# Antibody variants against the ribonuclease P protein component

The target is the ribonuclease P protein component from Aquificota: METLKSPYIRSLLKEGRLIKTDYMIALFRKNNLGRPRFAFIISRKFSKKAVDRNRTKRIIKEALRLYGETLKNMGYDIALIPKKNILGKKTQDLYRDIKLIEKKLEEDAEKIAD

The starting antibody Fv, numbered sequentially along each chain, is: VH: QVQLVQSGAEVKKPGASVKVSCKASGYDITDYGMNWMRQAPGQGLEWMGWIKAVEDEPTYADKFQGRVTFTLDTSISTAYMELSRLRSDDTAVYYCARTGSSGHYEAYWGQGTLVTVSS VL: DVVMTQSPLSLPVTLGQPASISCRSSQSLLDDGGITRLHWYLQKPGQSPQLLIYLVSNRASGVPDRFSGSGSGTDFTLKISRVEAEDVGVYYCMQNLQGLETFGQGTKLEIK

The two are predicted to dock like this:
């Protein structure tokens, strides 16, 4: 899983198109790499407990692996920002979130969005 | 359809402040960034910065840092630009502009707001 | 800061003839995701600017195919194959490589 470099995270957060899902916010922008790059924005504001932040990152990565099959071949830079209500959830609880992100990126790739 | 409608022209004295509004319709204002530009009479376009609801941390061009404030009122789908301690060289048309669907460029522009600063 | 330099600043053109506008940046506009972040705007007299070309060569909706953009790295060109009266205005290039935008000085196109 390729990560987005620091100088471009800020521009992605500012310029990226927003997708609101049940447990996280996604921001996305096209790249020309034919593959995705991810930024996981999981701060101390989300939780002061490192165990919470690490577990949250792990379940999001696992959900991407299990449910994001078409996403893996799409040329997008994607920032993922968990909402507080993700705490206590499991990987399978993120299924709808991942599928909504895929749907929105597919629509953007086809220029259907507006 | 996406539409950005700005508040009317203003005349101000040096040292005052001005607050320009930009009302968005046709989309959810929280989904896209809002840019602010200005254009002095007979001059080119100058970028002032931008704001996005998810960040709630505006980015200001260095020239305007400390004098400009961007805010959003999402309940009425309106962005604001406030410029303080006005000088005569702040006389310009001020524009708001929303990014396009992929967030790469300003695709939708407001009609402009003339701010005149005269002593 | 990325400086954008346009040439020429004034461009008188005979109706029906081609026109070409150059834009040069002080650094490459190619990001690390392979996207070159250079755009063109037209401001017709008395109007707000309008997007003309995005990401070097893509025409915005409703822009006639007589407009084309090209270039890479630091050198970019906007071409109008046959100038019409409605093309009068000021053309700006703009970069947004890292979320900080700068415009060129503008090129005023006039019918001579």
């Amino acid at each position: 899983m390729e990560t987005l470099k620091s100088p471009y995270i800020r521009s992605l957060l500012k310029e990226g198109r927003l997708i609101k899902t049940d447990y996280m916010i996604a921001l996305f922008r096209k790249n020309n790499l034919g593959r995705p790059r991810f930024a996981f924005i999981i701060s101390r504001k989300f939780s002061k407990k490192a165990v919470d932040r690490n577990r949250t990152k792990r379940i999001i990565k696992e959900a991407l692996r299990l449910y994001g099959e078409t996403l893996k071949n799409m040329g997008y830079d994607i920032a993922l920002i968990p909402k507080k209500n993700i705490l206590g959830k499991k990987t399978q609880d993120l299924y709808r979130d991942i599928k909504l992100i895929e749907k929105k990126l597919e629509e953007d790739a086809e220029k259907i969005a507006d | 359809q996406v539409q950005l409608v700005q508040s009317g022209a203003e005349v101000k004295k040096p040292g005052a402040s001005v607050k320009v509004s930009c009302k968005a319709s046709g989309y959810d204002i929280t989904d896209y960034g809002m840019n602010w530009m200005r254009q002095a009479p007979g001059q080119g376009l100058e970028w002032m910065g931008w704001i996005k609801a998810v960040e709630d941390e505006p980015t200001y061009a260095d020239k305007f840092q400390g004098r400009v404030t961007f805010t959003l009122d999402t309940s009425i789908s309106t962005a604001y630009m406030e410029l303080s301690r006005l000088r005569s060289d702040d006389t310009a048309v001020y524009y708001c502009a929303r990014t396009g669907s992929s967030g790469h460029y300003e695709a939708y522009w407001g009609q402009g707001t003339l701010v005149t600063v005269s002593s | 800061d990325v400086v954008m330099t346009q040439s020429p600043l004034s461009l008188p053109v005979t109706l029906g003839q081609p026109a070409s506008i150059s834009c040069r940046s002080s650094q490459s506009l190619l990001d690390d995701g392979g996207i070159t972040r250079l755009h063109w705007y037209l401001q017709k007299p008395g109007q707000s600017p309008q997007l003309l070309i995005y990401l070097v060569s893509n025409r915005a909706s409703g822009v006639p195919d007589r407009f084309s953009g090209s270039g890479s790295g630091t050198d970019f060109t906007l071409k109008i194959s046959r100038v019409e009266a409605e093309d009068v205005g000021v053309y700006y290039c703009m970069q947004n490589l890292q979320g900080l935008e700068t415009f060129g000085q503008g090129t005023k196109l006039e019918i001579k």

All structures and binding outcomes here come from computed models of the complex, and none is measured.

## VH Y108N and VL D32E

Is this candidate going to bind worse than the start? No, it is predicted to bind about equally, and the start stays. In CDR-L1, VL E32 still rests against target Y8, but the longer acid loses the salt bridge to target R37. VH position 108 makes no lasting contact with either side chain.

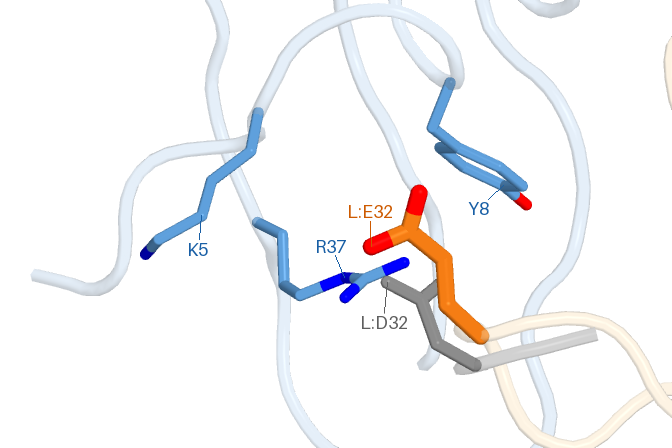
VL D32E near target K5, Y8 and R37, with the old side chain gray, the new one orange and target residues blue. In every panel, a dashed line is a polar contact in that particular model; the text follows the consensus of the predictions, so the two can differ.

## VH G33S/E106D

Would VH G33S/E106D outcompete the start? Yes, the prediction says it would, and both mutations are carried forward. In CDR-H1, glycine only grazes target K14, whereas serine fits against it and hydrogen-bonds to its backbone. VH position 106 has no steady contact before or after, so serine is the likelier contributor, though it is not tested alone.

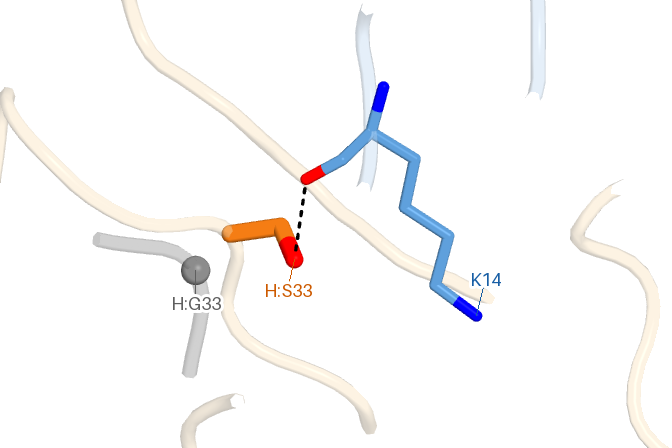
VH G33S beside target K14.

## VL D31L/S61V

Does VL D31L/S61V improve binding? No, predicted binding is far worse than for the best design so far. VL L31 lies against target Y8 as aspartate did, while VL V61 in CDR-L2 only skims the target's C-terminus. Elsewhere, VL R37 loses its packing with target R29, and VL Q98 with target Y8. Removing an acid may unsettle CDR-L1 on this basic target, but the mutations' effects cannot be separated.

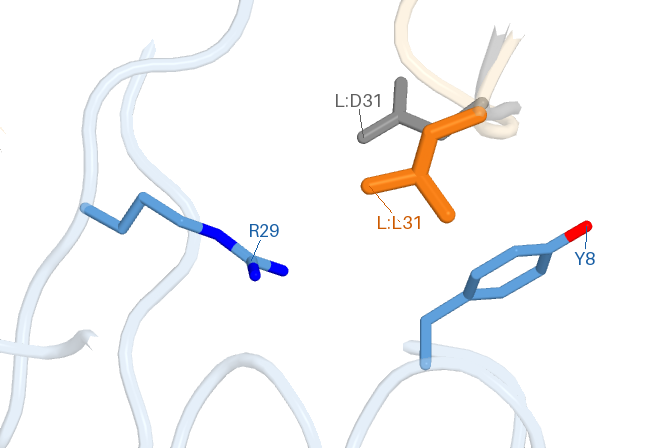
VL D31L with target Y8 and R29.

## VH N35Y and VL I35S

Does this pair raise, lower or preserve binding? It lowers predicted binding sharply. The bulky tyrosine gives up the hydrogen bond from VH N35 to target K14, and VH K52 loses its bonds to the backbone of target L13 and K14. In CDR-L1, serine only brushes target N31 and N32, where isoleucine sat snugly. Either mutation could be responsible.

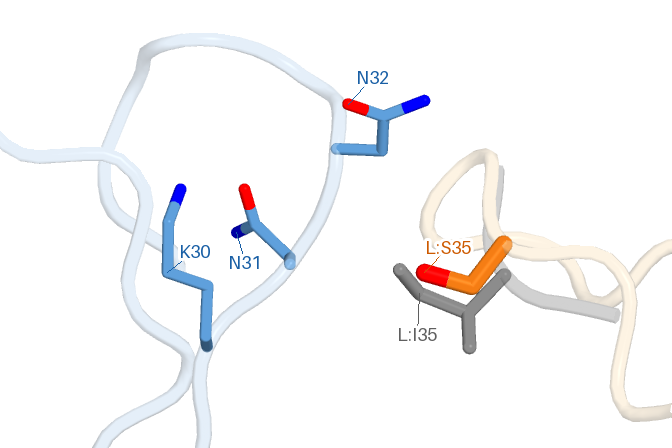
VL I35S with target K30, N31 and N32.

## VH S33Q and VL I35N

Is this candidate worse at binding than the best design so far? Yes, far worse in the model. VH Q33 loses serine's hold on target K14, perhaps because it is too long, and the bond from VH N35 to that lysine also goes. VL N35 meets the target's K30–N32 loop only loosely, so again both chains lose contact together.

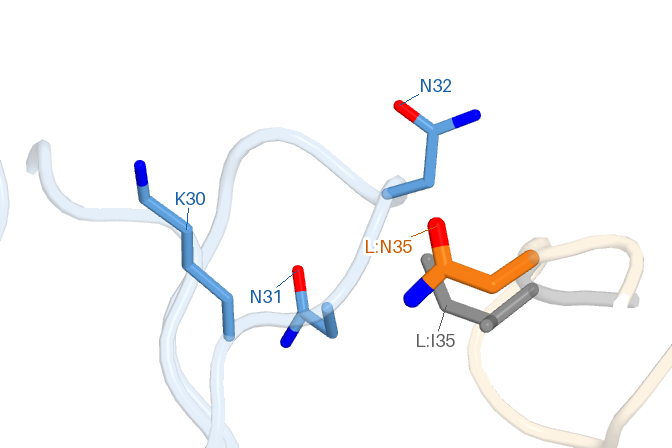
VL I35N with target K30, N31 and N32.

## VH E55L

Is VH E55L going to bind worse? No, it is predicted to bind better, and it is kept. This CDR-H2 position lies against target L13 either way, and leucine is probably a better neighbour for that hydrophobic residue than a charged glutamate. VH V54 also gains contact with target L18, and VL L100 with target R10, although VH K52 stops leaning on target K14.

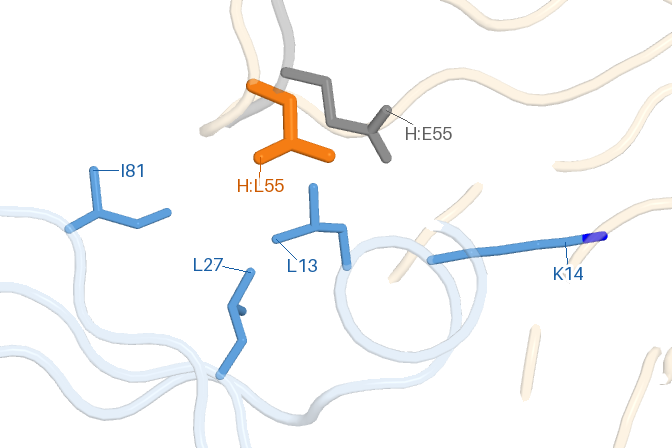
VH E55L among target L13, K14, L27 and I81.

## VH S33T and VL Y54E

Would this candidate outcompete the best design so far? Yes, it is expected to, and both mutations are carried forward. Threonine keeps serine's packing and backbone bond with target K14 while adding a methyl group. The framework mutation VL Y54E removes a faint contact with target A113. New hydrogen bonds join VL N96 to target K14 and the VH S101 backbone to target R17. The interface may settle more closely, but neither mutation can claim the credit alone.

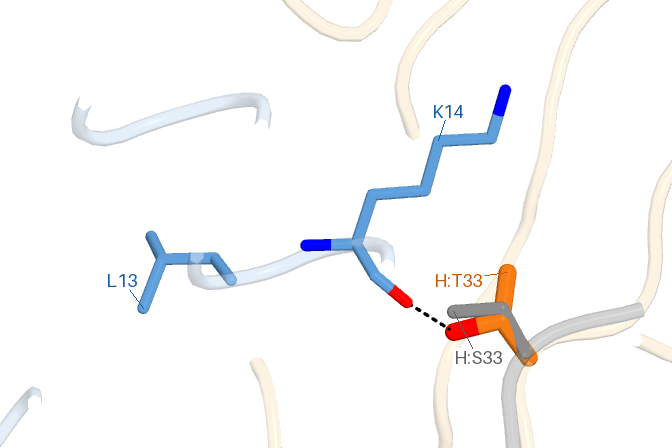
VH S33T beside target L13 and K14.

## VL R37N/G99T

Does VL R37N/G99T make the antibody bind better? No, computed binding is far worse. In CDR-L3, threonine gains contact with target R10, S11 and K14. In CDR-L1, however, asparagine loses arginine's salt bridge to target E15 and its packing against target R29. That loss may outweigh relief from the neighbouring positive charges, or threonine may crowd the target helix.

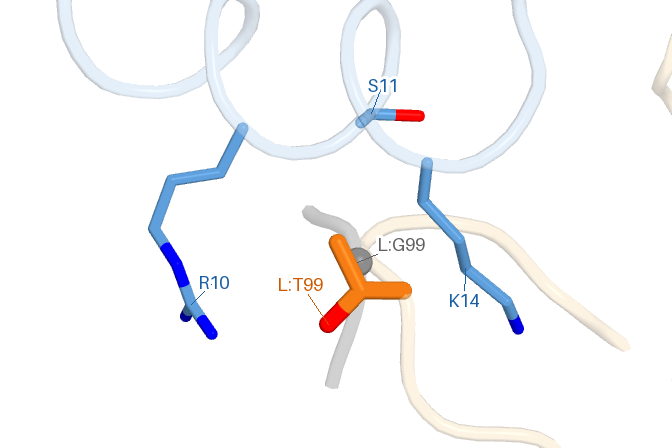
VL G99T with target R10, S11 and K14.

## VH K52N

What does VH K52N do to binding? It lowers it, by prediction. This CDR-H2 lysine lies along target L27 and hydrogen-bonds to the backbone of target L13, K14 and G16, where a helix ends and exposed carbonyls suit a positive charge. The shorter, neutral asparagine keeps only the bond to target L13. New contacts with target K20 apparently do not compensate.

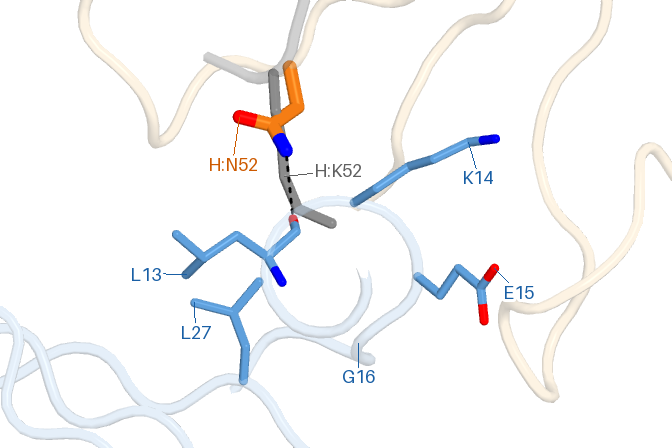
VH K52N with target L13, K14, E15, G16 and L27.

## VL Q98P

Is VL Q98P a weaker binder than the best design so far? Yes, it is modelled as weaker. In CDR-L3, proline keeps contact with target P7 and Y8 and adds S11, but the backbone hydrogen bond to target R10 disappears. So does the bond from VL N96 to target K14, suggesting that the rigid ring alters the loop.

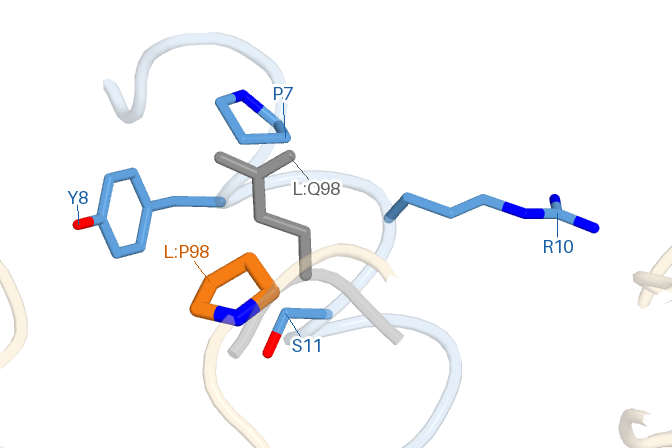
VL Q98P with target P7, Y8, R10 and S11.

## VH K52G

Is VH K52G going to bind worse? Yes, the prediction is far worse. Glycine keeps none of lysine's contacts, and VL N96 also lets go of target K14. The ordering of lysine, asparagine and glycine suggests that the more of this backbone bonding survives, the better the design fares.

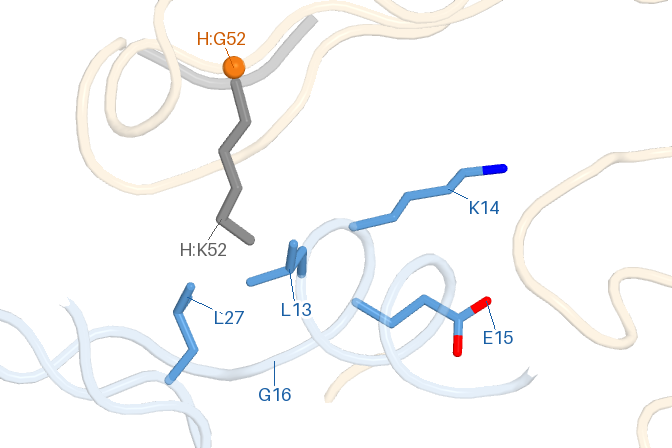
VH K52G with target L13, K14, E15, G16 and L27.

## VH D31Y

Would VH D31Y outcompete the best design so far? Plausibly not: the models look evenly matched, and it is not kept. In CDR-H1, tyrosine settles against target L18 and K20, which aspartate hardly reaches, and VH T30 gains a hydrogen bond to target K20. The contacts do not explain why this brings no advantage.

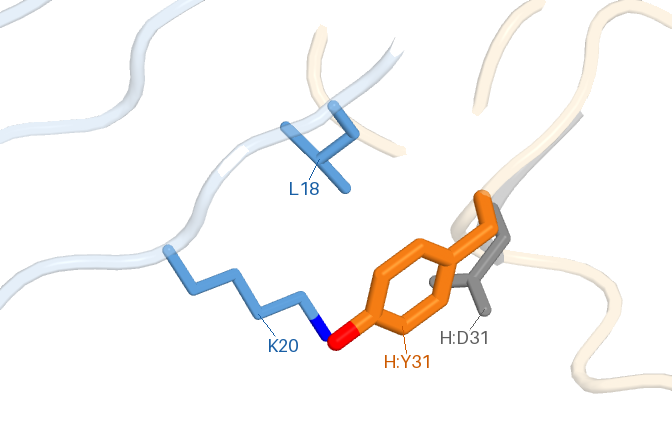
VH D31Y beside target L18 and K20.

## VH K52N and VL I35N

Does this pair strengthen binding? No, predicted binding falls steeply. VH N52 again holds only the backbone of target L13, while VL N35 loses isoleucine's fit against target N31. The drop is larger than with VH K52N alone, which suggests that the VL mutation adds its own cost.

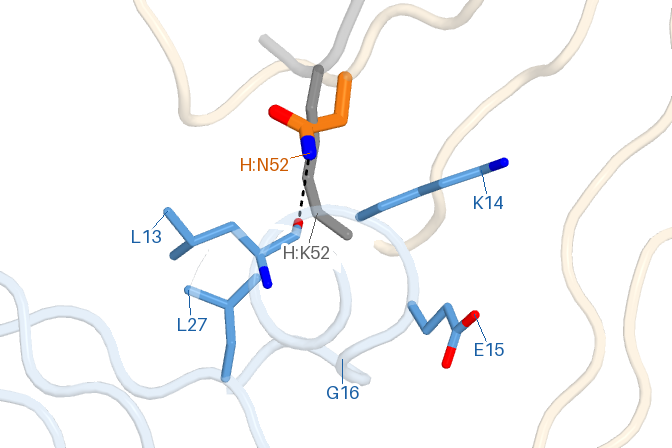
VH K52N with target L13, K14, E15, G16 and L27.

## VH S101I

Does VH S101I raise, lower or preserve binding? It preserves it in the model, and serine stays. This CDR-H3 position trades a backbone hydrogen bond to target R17 for a glancing contact, while VL E101 gains packing against target K14. The lost bond seems dispensable, or is offset.

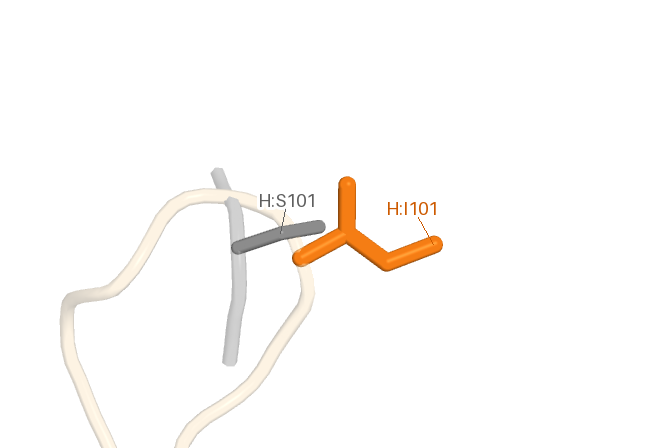
VH S101I, with no target residue near enough to draw.

## VL I35N

Is VL I35N alone worse at binding than the best design so far? Yes, it is predicted to be worse. Asparagine loses the close contact with target N31, and nearby VL R37 no longer lies against target R29. Although this target loop is polar, isoleucine's branched, nonpolar shape seems to fit it better.

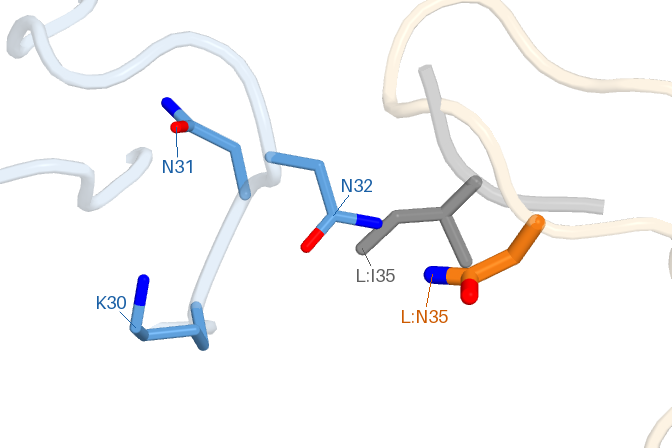
VL I35N with target K30, N31 and N32.

## VL E101D

Is VL E101D going to bind worse? No, expected binding is about equal, and glutamate stays. The shorter CDR-L3 acid retains the salt bridge to target K14, although VL N96 loses contact with that lysine. Charge may matter more than length here.

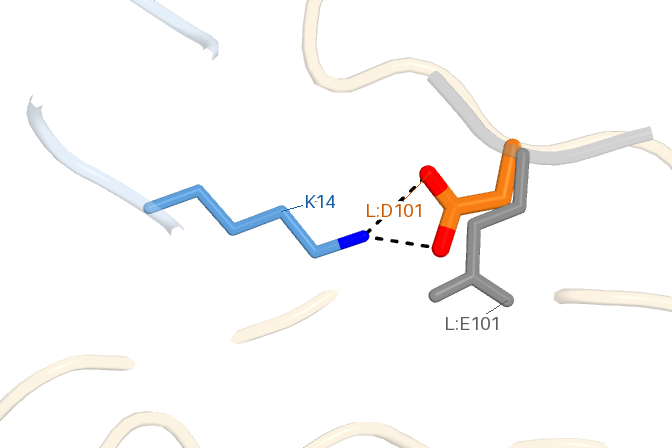
VL E101D beside target K14.

## VH N35E and VL L100E

Would this candidate outcompete the best design so far? Probably not: predicted binding is comparable, and neither mutation is kept. VH E35 replaces a hydrogen bond to target K14 with a salt bridge, and VL E100 replaces packing against target R10 with another. The cost of stripping water from the acids, along with hydrogen bonds lost elsewhere, may cancel the benefit.

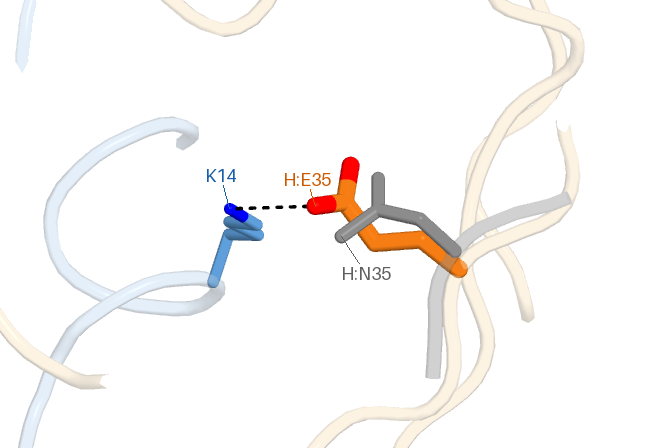
VH N35E beside target K14.

## The overall best design

The best design carries VH G33T/E55L/E106D and VL Y54E. It has a confidently modelled interface and is predicted to bind far better than the start.

Its sequence is: VH: QVQLVQSGAEVKKPGASVKVSCKASGYDITDYTMNWMRQAPGQGLEWMGWIKAVLDEPTYADKFQGRVTFTLDTSISTAYMELSRLRSDDTAVYYCARTGSSGHYDAYWGQGTLVTVSS VL: DVVMTQSPLSLPVTLGQPASISCRSSQSLLDDGGITRLHWYLQKPGQSPQLLIELVSNRASGVPDRFSGSGSGTDFTLKISRVEAEDVGVYYCMQNLQGLETFGQGTKLEIK

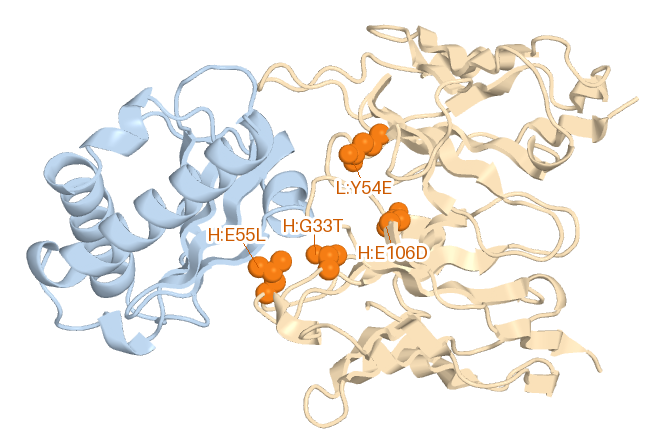
The whole final complex, with the target pale blue, the binder pale orange and side chains that differ from the start as orange spheres.

## What does this target want from a binder?

The predictions favor surrounding target K14 with polar partners: a small hydroxyl-bearing residue at VH 33, asparagine at VH 35 and VL 96, and an acid at VL 101. They favor lysine at VH 52 to reach the backbone at the helix end, and hydrophobic leucine at VH 55 against target L13.

In VL, they favor isoleucine at 35 against target N31, and glutamine over proline at 98 beside target P7, Y8 and R10. VL D31 against target Y8 and VL R37 paired with target E15 also look worth keeping, though that evidence comes from double mutations.

The models argue against shortening VH K52 or putting small polar residues at VL 35, and less certainly against bulky replacements at VH 33 and 35. Extra packing at VH 31 and additional salt bridges to target R10 and K14 bring no predicted gain.